# Substitutions in a nanobody against sigma 54 modulation protein

The target is the sigma 54 modulation protein / S30EA ribosomal protein from Sphingobacteriaceae.

Target sequence: MTVQVNSDKNIQVSDSFINKITESLNDSLSRFAEFITRLEVFLADENSGKQGSDDKRCTIEVRIKSLNPEAVTATADNIDVAFKQASDKVIQLLRTRTDKMKSHS

Starting nanobody (VHH) sequence: QVQLVESGGGLVQPGGSLRLSCAASGFDFEFYIMNWVRQPPGKGLEWVSDILSIGKTKTYVDSVEGRFTIIRDNDKKMVYLQMTSLKTEDTAVYYCAKDSAFYGDLSGEHEGQGTQVTVSS

A model of the two together, with the target as the first chain:
């Protein structure tokens, strides 16, 4: 599955963090890989690097075969938490979109 | 290297309670969905429950809903399964697993040795 990570100029993220979130998504979404054509992660700092409440944003856009692209967004005080919240949202989205095709339990 | 160590199993009577623990290491635990799966005697793996990375979203197989509670502690890298109102059909080896794609993709794979739960009068 192809995962692309983009960040705006106002946020500094390490290569280590990018690798970490890429590994997490590849693992957590592996069962959905046959349905996903593209996955993009957008990381942003809404306060241009100044400290503030919920100023880090993570948006995950997913392209599912034969469907329009969909996106989920989360904001938090740090980018780790924003990513974890967005990741949980996209997993729930994919479960809903693929639910009628697979059993749960 | 990923390590998951389950504990807390034992022999209990029907209606009893147990709390299973899973200690995780070797990966960025807080970024992953965690699962409990079980293998009843002479049967394949059955998914029991999952908990998403933040610990707010939890799901359960119908047969345990209302009786089992999955909990995670990201600071301690632990997953728990609080089991109540245990039934003989809950007898199994219980494993924790890091992969959210369990159904159909975990055949034959276990992340640790598991912990035995036996519910018998």
């Amino acid at each position: 599955m192809t995962v692309q990570v983009n960040s705006d100029k106002n946020i500094q993220v390490s290569d280590s963090f990018i690798n970490k979130i890429t590994e997490s998504l590849n693992d957590s979404l592996s069962r959905f890989a046959e349905f996903i054509t593209r996955l993009e992660v957008f990381l942003a700092d809404e306060n241009s690097g100044k400290q503030g409440s919920d100023d880090k944003r993570c948006t995950i856009e997913v392209r599912i075969k034969s469907l329009n692209p969909e996106a989920v967004t989360a904001t938090a005080d740090n980018i780790d938490v924003a990513f974890k919240q967005a990741s949980d949202k996209v997993i729930q989205l994919l479960r809903t979109r693929t639910d009628k095709m697979k059993s749960h339990s | 290297q990923v390590q998951l160590v389950e504990s807390g199993g034992g022999l209990v009577q029907p209606g009893g309670s147990l709390r299973l623990s899973c200690a995780a290491s070797g990966f960025d635990f807080e970024f992953y969905i965690m699962n409990w799966v079980r293998q009843p005697p002479g049967k394949g793996l059955e998914w029991v429950s999952d908990i998403l990375s933040i610990g707010k979203t939890k799901t359960y197989v119908d047969s345990v809903e209302g009786r089992f509670t999955i909990i995670r502690d990201n600071d301690k890298k632990m997953v728990y399964l609080q089991m109540t109102s245990l039934k003989t059909e809950d007898t199994a080896v219980y494993y924790c697993a890091k992969d959210s794609a369990f159904y159909g993709d975990l055949s034959g794979e276990h992340e640790g040795q598991g912990t035995q739960v036996t519910v018998s009068s």

Nothing here has been measured in an assay: the structures and the effects on binding are all predictions of a model.

## Trial 1: I33V

The starting design serves as the first reference, the best design so far against which a variant is judged. In it, binder Ile33 rests against target Ile91, and I33V shortens that side chain by one carbon. Predicted affinity is essentially unchanged, and the reference stays as it is. Val33 only grazes target Ser28 and Ile91, a looser fit that this background appears to tolerate.

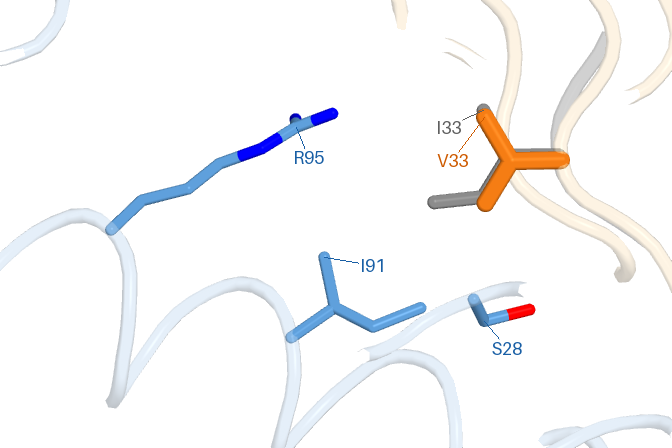
I33V beside target Ser28, Ile91 and Arg95, with the old side chain in gray, the new one in orange and target residues in blue. These views use one predicted model apiece and draw its polar contacts as dashes; the description keeps to bonds found in a majority of the models.

## Trial 2: S53T

Binder Ser53 hydrogen-bonds to target Asp88 through both its backbone and its side chain. S53T keeps the hydroxyl and adds a methyl group. Predicted affinity rises sharply, and this variant becomes the reference.

Thr53 retains the bonds to Asp88 and adds one to the backbone of target Lys84. Elsewhere, binder Asp99 comes into contact with target Asp27. The branched threonine has less freedom than serine and may hold its hydroxyl in a better orientation toward the target helix.

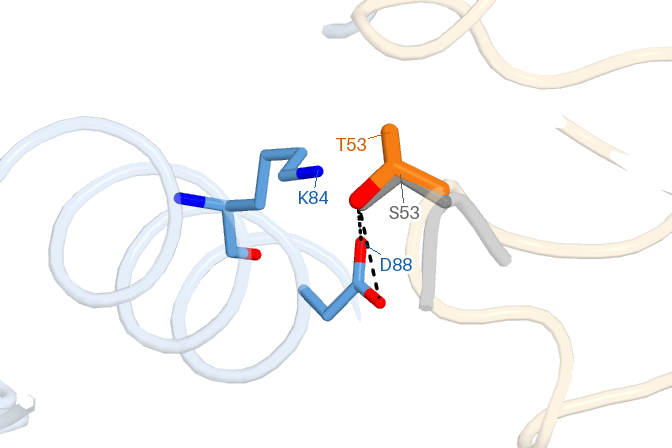
S53T with target Lys84 and Asp88.

## Trial 3: I33V

I33V is now made in the Thr53 background, where binder Ile33 contacts both Ser28 and Ile91 of the target. This time predicted affinity falls, so isoleucine is retained. Valine again makes only glancing contact with these residues. The extra carbon probably matters more once isoleucine spans both, which suggests that the cost of a substitution depends on the design that receives it.

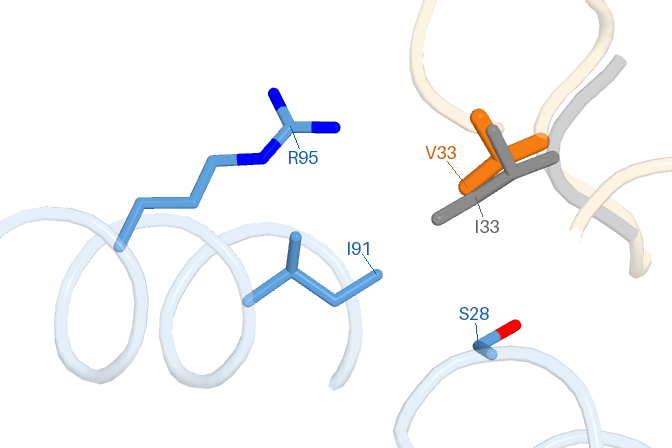
I33V with target Ser28, Ile91 and Arg95.

## Trial 4: E30Y

Binder Glu30 lies just within reach of target Lys84, and E30Y exchanges its carboxylate for an aromatic ring. Predicted affinity is much lower, and the model cannot place the variant on the target with confidence. So light a contact does not readily explain the loss, although glutamate may attract the lysine from a distance, or tyrosine may be too bulky here.

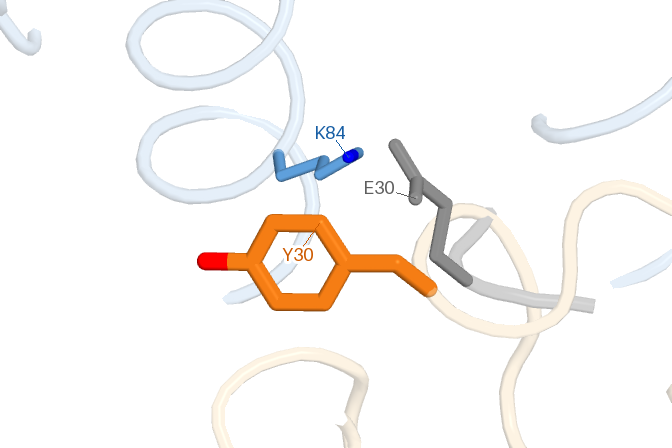
E30Y near target Lys84.

## Trial 5: L52N

L52N puts a polar amide in place of binder Leu52, which lies against target Asp88 and Ile91. Predicted affinity falls steeply.

Asn52 touches Asp88 and hydrogen-bonds to it, but the Ile91 contact disappears and the nanobody shifts on the target. Binder Thr53 loses its bond to the backbone of target Lys84, and binder Ile54 parts from target Lys84 and Gln85. Leucine's nonpolar fit seems to seat the neighbouring loop, a role for which a new hydrogen bond does not compensate.

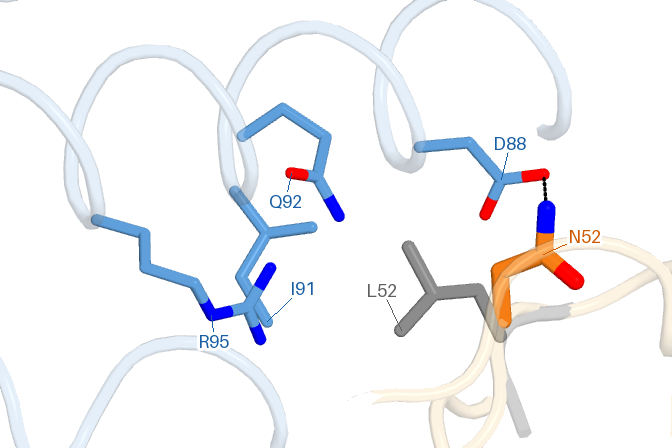
L52N with target Asp88, Ile91, Gln92 and Arg95.

## Trial 6: L52I

L52I replaces the same leucine, the binder's contact with target Asp88 and Ile91, with its isomer. Predicted affinity is again far lower, and no reliable binding arrangement emerges. Hydrophobicity alone is apparently insufficient. Isoleucine branches closer to the backbone, so both variants at this position point to a need for the shape of leucine.

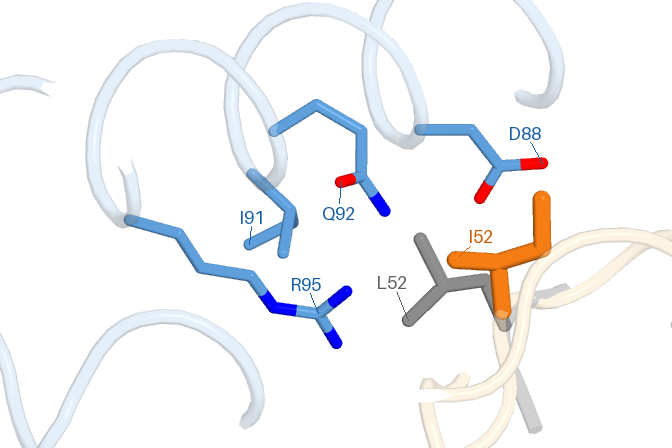
L52I with target Asp88, Ile91, Gln92 and Arg95.

## Trial 7: D99L

Binder Asp99 touches target Asp27, bringing like charges close together. D99L replaces the binder's acid with a nonpolar side chain. The result is a large fall in predicted affinity, with the variant's placement left uncertain. Any relief of repulsion seems to be outweighed, perhaps because aspartate supports the conformation of its own loop or because leucine is poorly suited to a charged neighbour.

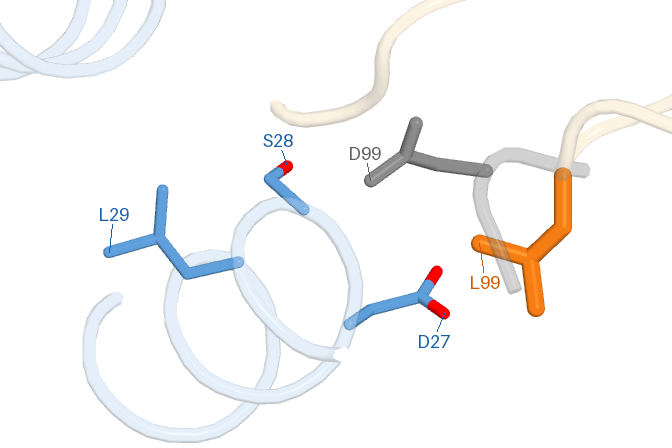
D99L beside target Asp27, Ser28 and Leu29.

## Trial 8: T57K

T57K introduces a long, positively charged side chain where binder Thr57 meets target Gln92. Predicted affinity is far lower than that of the reference, and the model finds no dependable complex. A compact polar residue probably suits this contact, whereas lysine may overshoot it and bring positive charge toward a helix that already carries target Arg95.

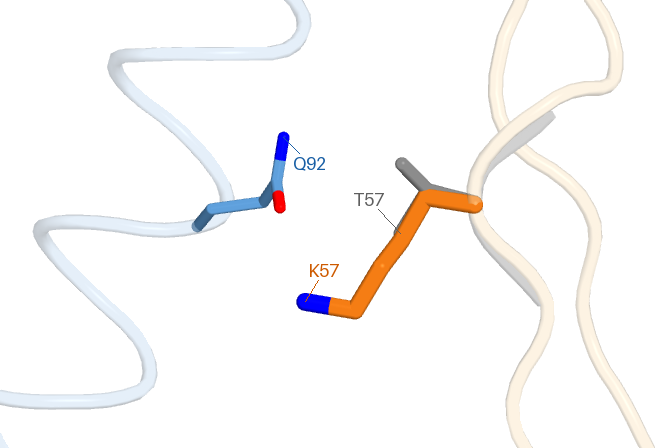
T57K laid onto the reference pose, with target Gln92.

## Trial 9: F31E

Binder Phe31 sits among target Phe17, Lys20, Asp80, Phe83 and Lys84, while its backbone hydrogen-bonds to target Ser24. F31E exchanges the ring for an acidic side chain. Predicted affinity falls heavily, and the binding mode becomes unclear. Although the lysines might seem to invite an acid, their aliphatic stems and the target phenylalanines probably form a largely nonpolar pocket, where burying a carboxylate would be costly.

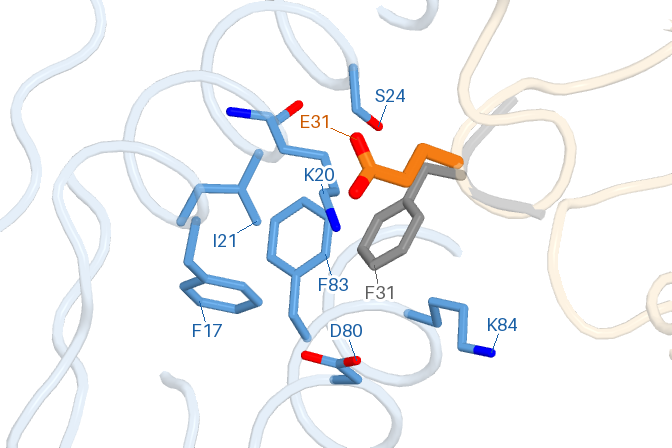
F31E laid onto the reference pose, with target Phe17, Lys20, Ser24, Asp80, Phe83 and Lys84.

## Trial 10: S100M

Binder Ser100 brushes target Asp27 and Ser30, and S100M makes it longer and nonpolar. Predicted affinity is much lower with methionine, for which no trustworthy structure of the complex is obtained. The faint contacts of serine say little about why. There may simply be no room for a larger residue against this polar stretch of the target.

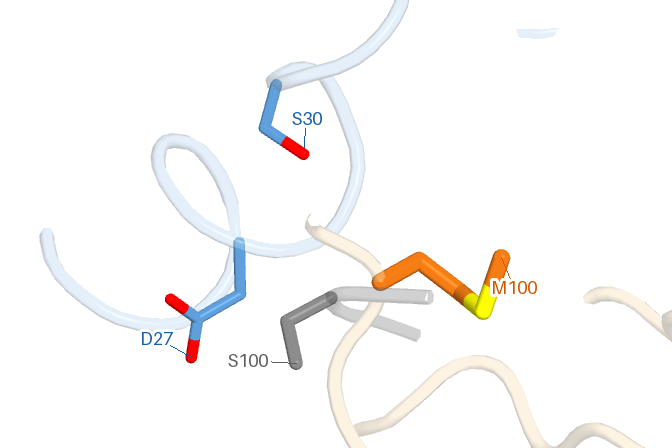
S100M near target Asp27 and Ser30.

## Trial 11: T53Y

T53Y places a phenol at binder Thr53, which hydrogen-bonds to target Asp88 and the backbone of target Lys84. Predicted affinity falls by a wide margin, and Thr53 is kept. The variant has no well-defined position on the target. Tyrosine carries its hydroxyl much farther from the backbone than serine or threonine does, so it probably cannot make the same bonds without crowding the helix.

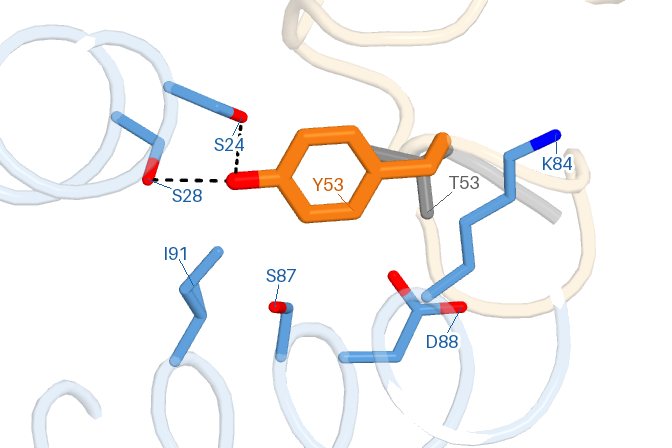
T53Y among target Ser24, Ser28, Lys84, Ser87, Asp88 and Ile91.

## Trial 12: Y32R

Binder Tyr32 lies along target Ser24 and Asp27, and Y32R gives this position a positive charge. Predicted affinity stays about level, so the substitution is not carried forward.

Arg32 contacts target Glu23 and forms salt bridges with both Glu23 and Asp27. However, the Ser24 contact is gone, and binder Asp28 now sits near the like charge of Glu23. These changes, together with the cost of stripping water from charged groups, may cancel the benefit of the salt bridges.

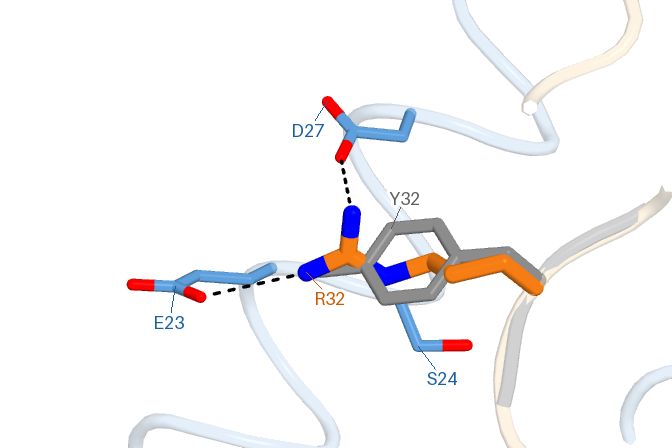
Y32R with target Glu23, Ser24 and Asp27.

## Trial 13: Y103F

Binder Tyr103 leans on target Arg31 and hydrogen-bonds to target Arg95. Y103F removes only its hydroxyl. Predicted affinity falls sharply, and the model is no longer sure where the nanobody sits. Because the ring is preserved, the hydroxyl and its bond to Arg95 are the likeliest explanation.

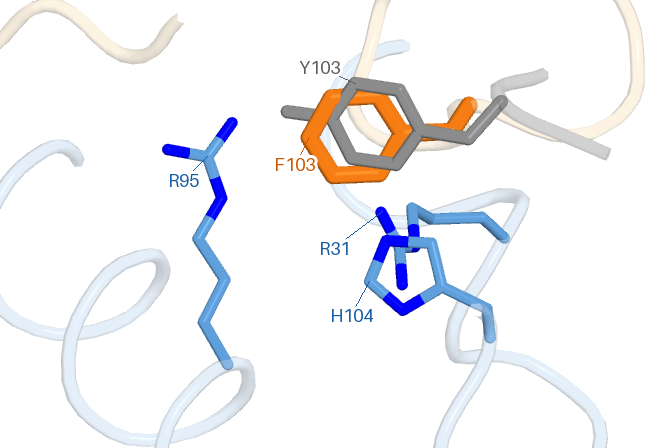
Y103F laid onto the reference pose, with target Arg31, Arg95 and His104.

## Trial 14: F31D

F31D puts a short acid in place of binder Phe31, whose ring contacts target Phe17, Lys20, Asp80, Phe83 and Lys84. Predicted affinity is far lower, with no convincing bound arrangement. As with glutamate, the pocket presumably loses its nonpolar filling and receives a charge near target Asp80. Since both replacements are acids, these effects cannot be separated.

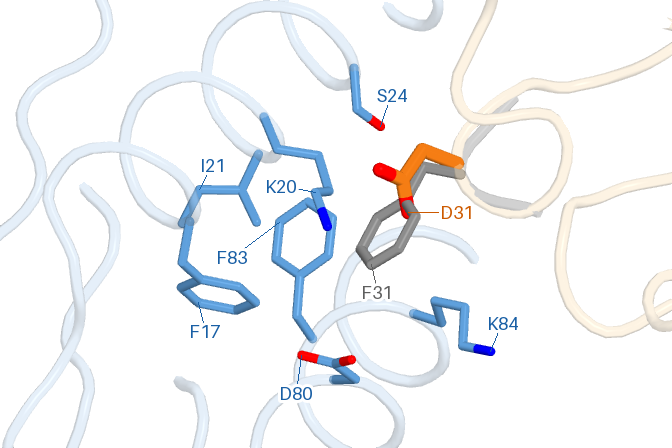
F31D laid onto the reference pose, with target Phe17, Lys20, Ser24, Asp80, Phe83 and Lys84.

## Trial 15: D28G

Binder Asp28 rests against target Lys20, and D28G removes its side chain altogether. A steep fall in predicted affinity follows, and the complex cannot be modelled reliably. The acid may offer a useful attraction to the lysine even without a salt bridge, and glycine could also loosen the loop that carries binder Phe31.

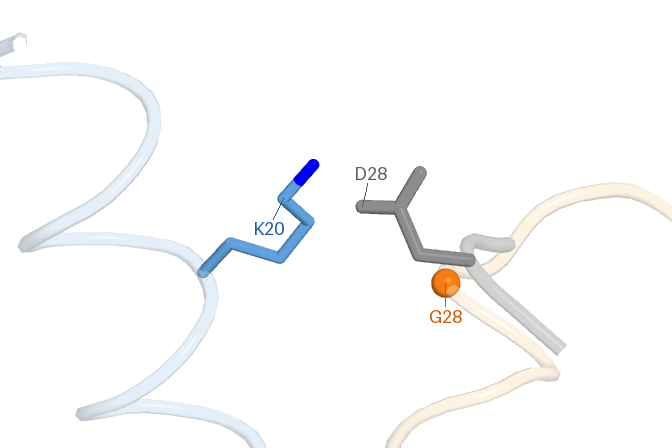
D28G near target Lys20.

## Trial 16: E109Y

Binder Glu109 has no persistent contact with the target. E109Y replaces it with an uncharged aromatic residue. Predicted affinity is higher, and the variant, which carries both S53T and E109Y, becomes the reference.

Tyr109 makes no lasting contact either, so the interface does not explain the gain. An indirect effect on the nanobody's loop conformation or net charge is possible.

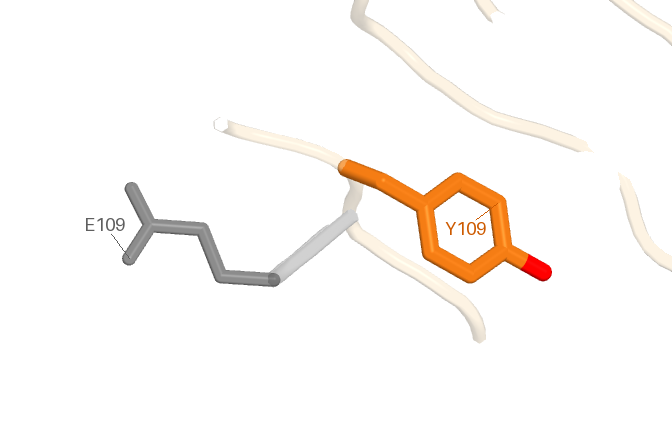
E109Y, with no target residue close enough to be drawn.

## Trial 17: F102Q

F102Q substitutes a polar amide for binder Phe102, which does not consistently touch the target. Predicted affinity shows little change from the new reference, and phenylalanine stays.

Gln102 likewise has no regular partner. Elsewhere, salt bridges form between binder Glu30 and target Lys84 and between binder Lys98 and target Asp27, while Glu30 also approaches the like charge of target Asp80. These distant changes may offset one another or simply contribute little.

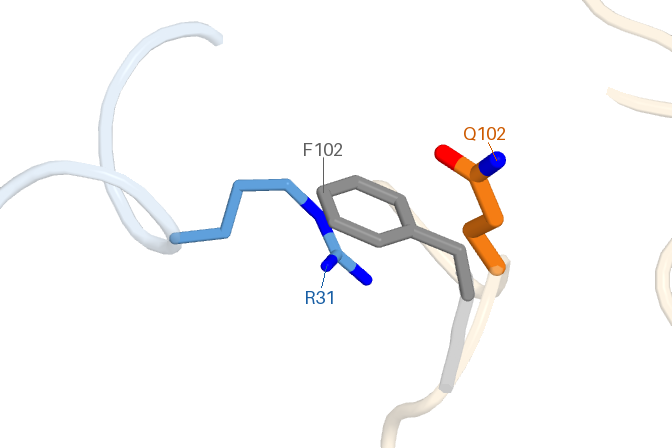
F102Q with target Arg31.

## Trial 18: D28Q

D28Q gives binder Asp28, the neighbour of target Lys20, a longer and neutral side chain. Predicted affinity is much lower. Gln28 still lies against Lys20, so contact alone is evidently not enough. Taken with the glycine variant, this suggests that the position depends on aspartate's negative charge, its short geometry, or both.

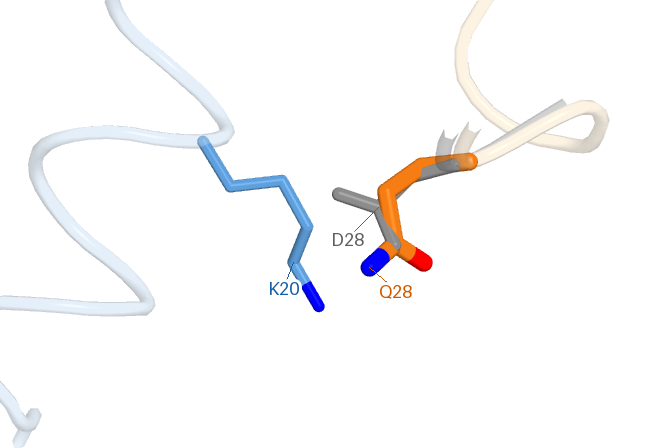
D28Q near target Lys20.

## Trial 19: I33D

I33D places a carboxylate where binder Ile33 meets target Ser28 and Ile91. Predicted affinity falls far below that of the reference, and the variant's position on the target is unresolved. A charge beside Ile91 would probably lose water without gaining a suitable partner. Along with the valine variants, this points to a preference for a nonpolar side chain of sufficient reach.

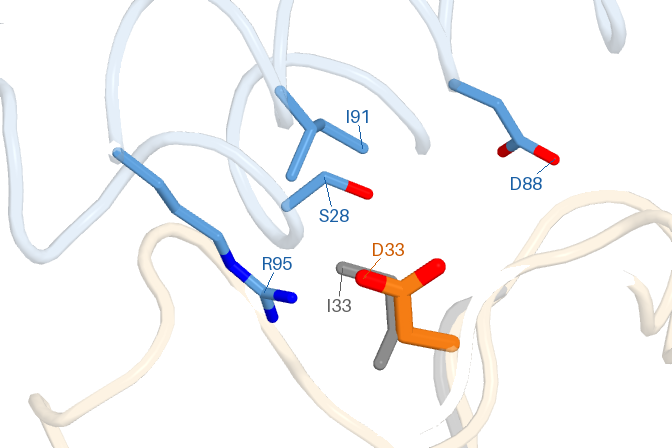
I33D laid onto the reference pose, with target Ser28, Asp88, Ile91 and Arg95.

## The design with S53T and E109Y

The best design of the series is the variant from trial 16, which differs from the start by S53T and E109Y. Its predicted affinity is far higher than that of the starting design, and its interface is modelled with moderate confidence.

Final sequence: QVQLVESGGGLVQPGGSLRLSCAASGFDFEFYIMNWVRQPPGKGLEWVSDILTIGKTKTYVDSVEGRFTIIRDNDKKMVYLQMTSLKTEDTAVYYCAKDSAFYGDLSGYHEGQGTQVTVSS

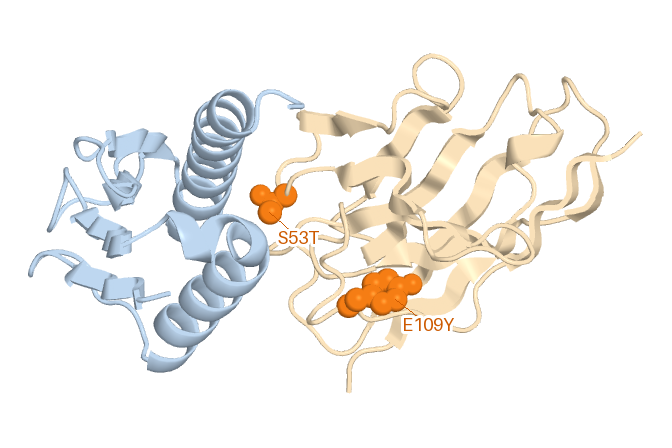
The whole final complex, with the target in pale blue, the binder in pale orange and the side chains introduced by S53T and E109Y as orange spheres.

## What the predictions favor

On this largely helical site, the predictions favor closely fitted nonpolar side chains at three binder positions. Phe31 fills the pocket around target Phe83, Lys20 and Lys84, Ile33 spans target Ser28 and Ile91, and Leu52 meets target Asp88 and Ile91. Shape matters as well as hydrophobicity, since isoleucine cannot stand in at position 52 and valine falls short at 33 once Thr53 is present.

The favored polar contacts are similarly specific. Binder position 53 does best with a small, branched hydroxyl residue that bonds to target Asp88 and the Lys84 backbone. The model also prefers a compact Thr57 at target Gln92, an acidic Asp28 at target Lys20, and the Tyr103 hydroxyl, although its bond to target Arg95 is not a steady feature of the final complex. Binder Ile54 against target Lys84 and Gln85, and the salt bridge from binder Asp50 to Arg95, also belong to the interface but are not varied. Binder positions 32 and 102 tolerate arginine and glutamine respectively, and tyrosine is preferred to glutamate at 109 for reasons the contacts do not reveal.

The predictions argue against acids at binder positions 31 and 33, and against the larger residues tried at 30, 53, 57 and 100. They also disfavor exchanging binder Asp99 for leucine, despite its like-charged neighbour. Added salt bridges or hydrogen bonds do not by themselves raise predicted affinity, and the largest gain comes from a small change that adds a bond while preserving the existing fit.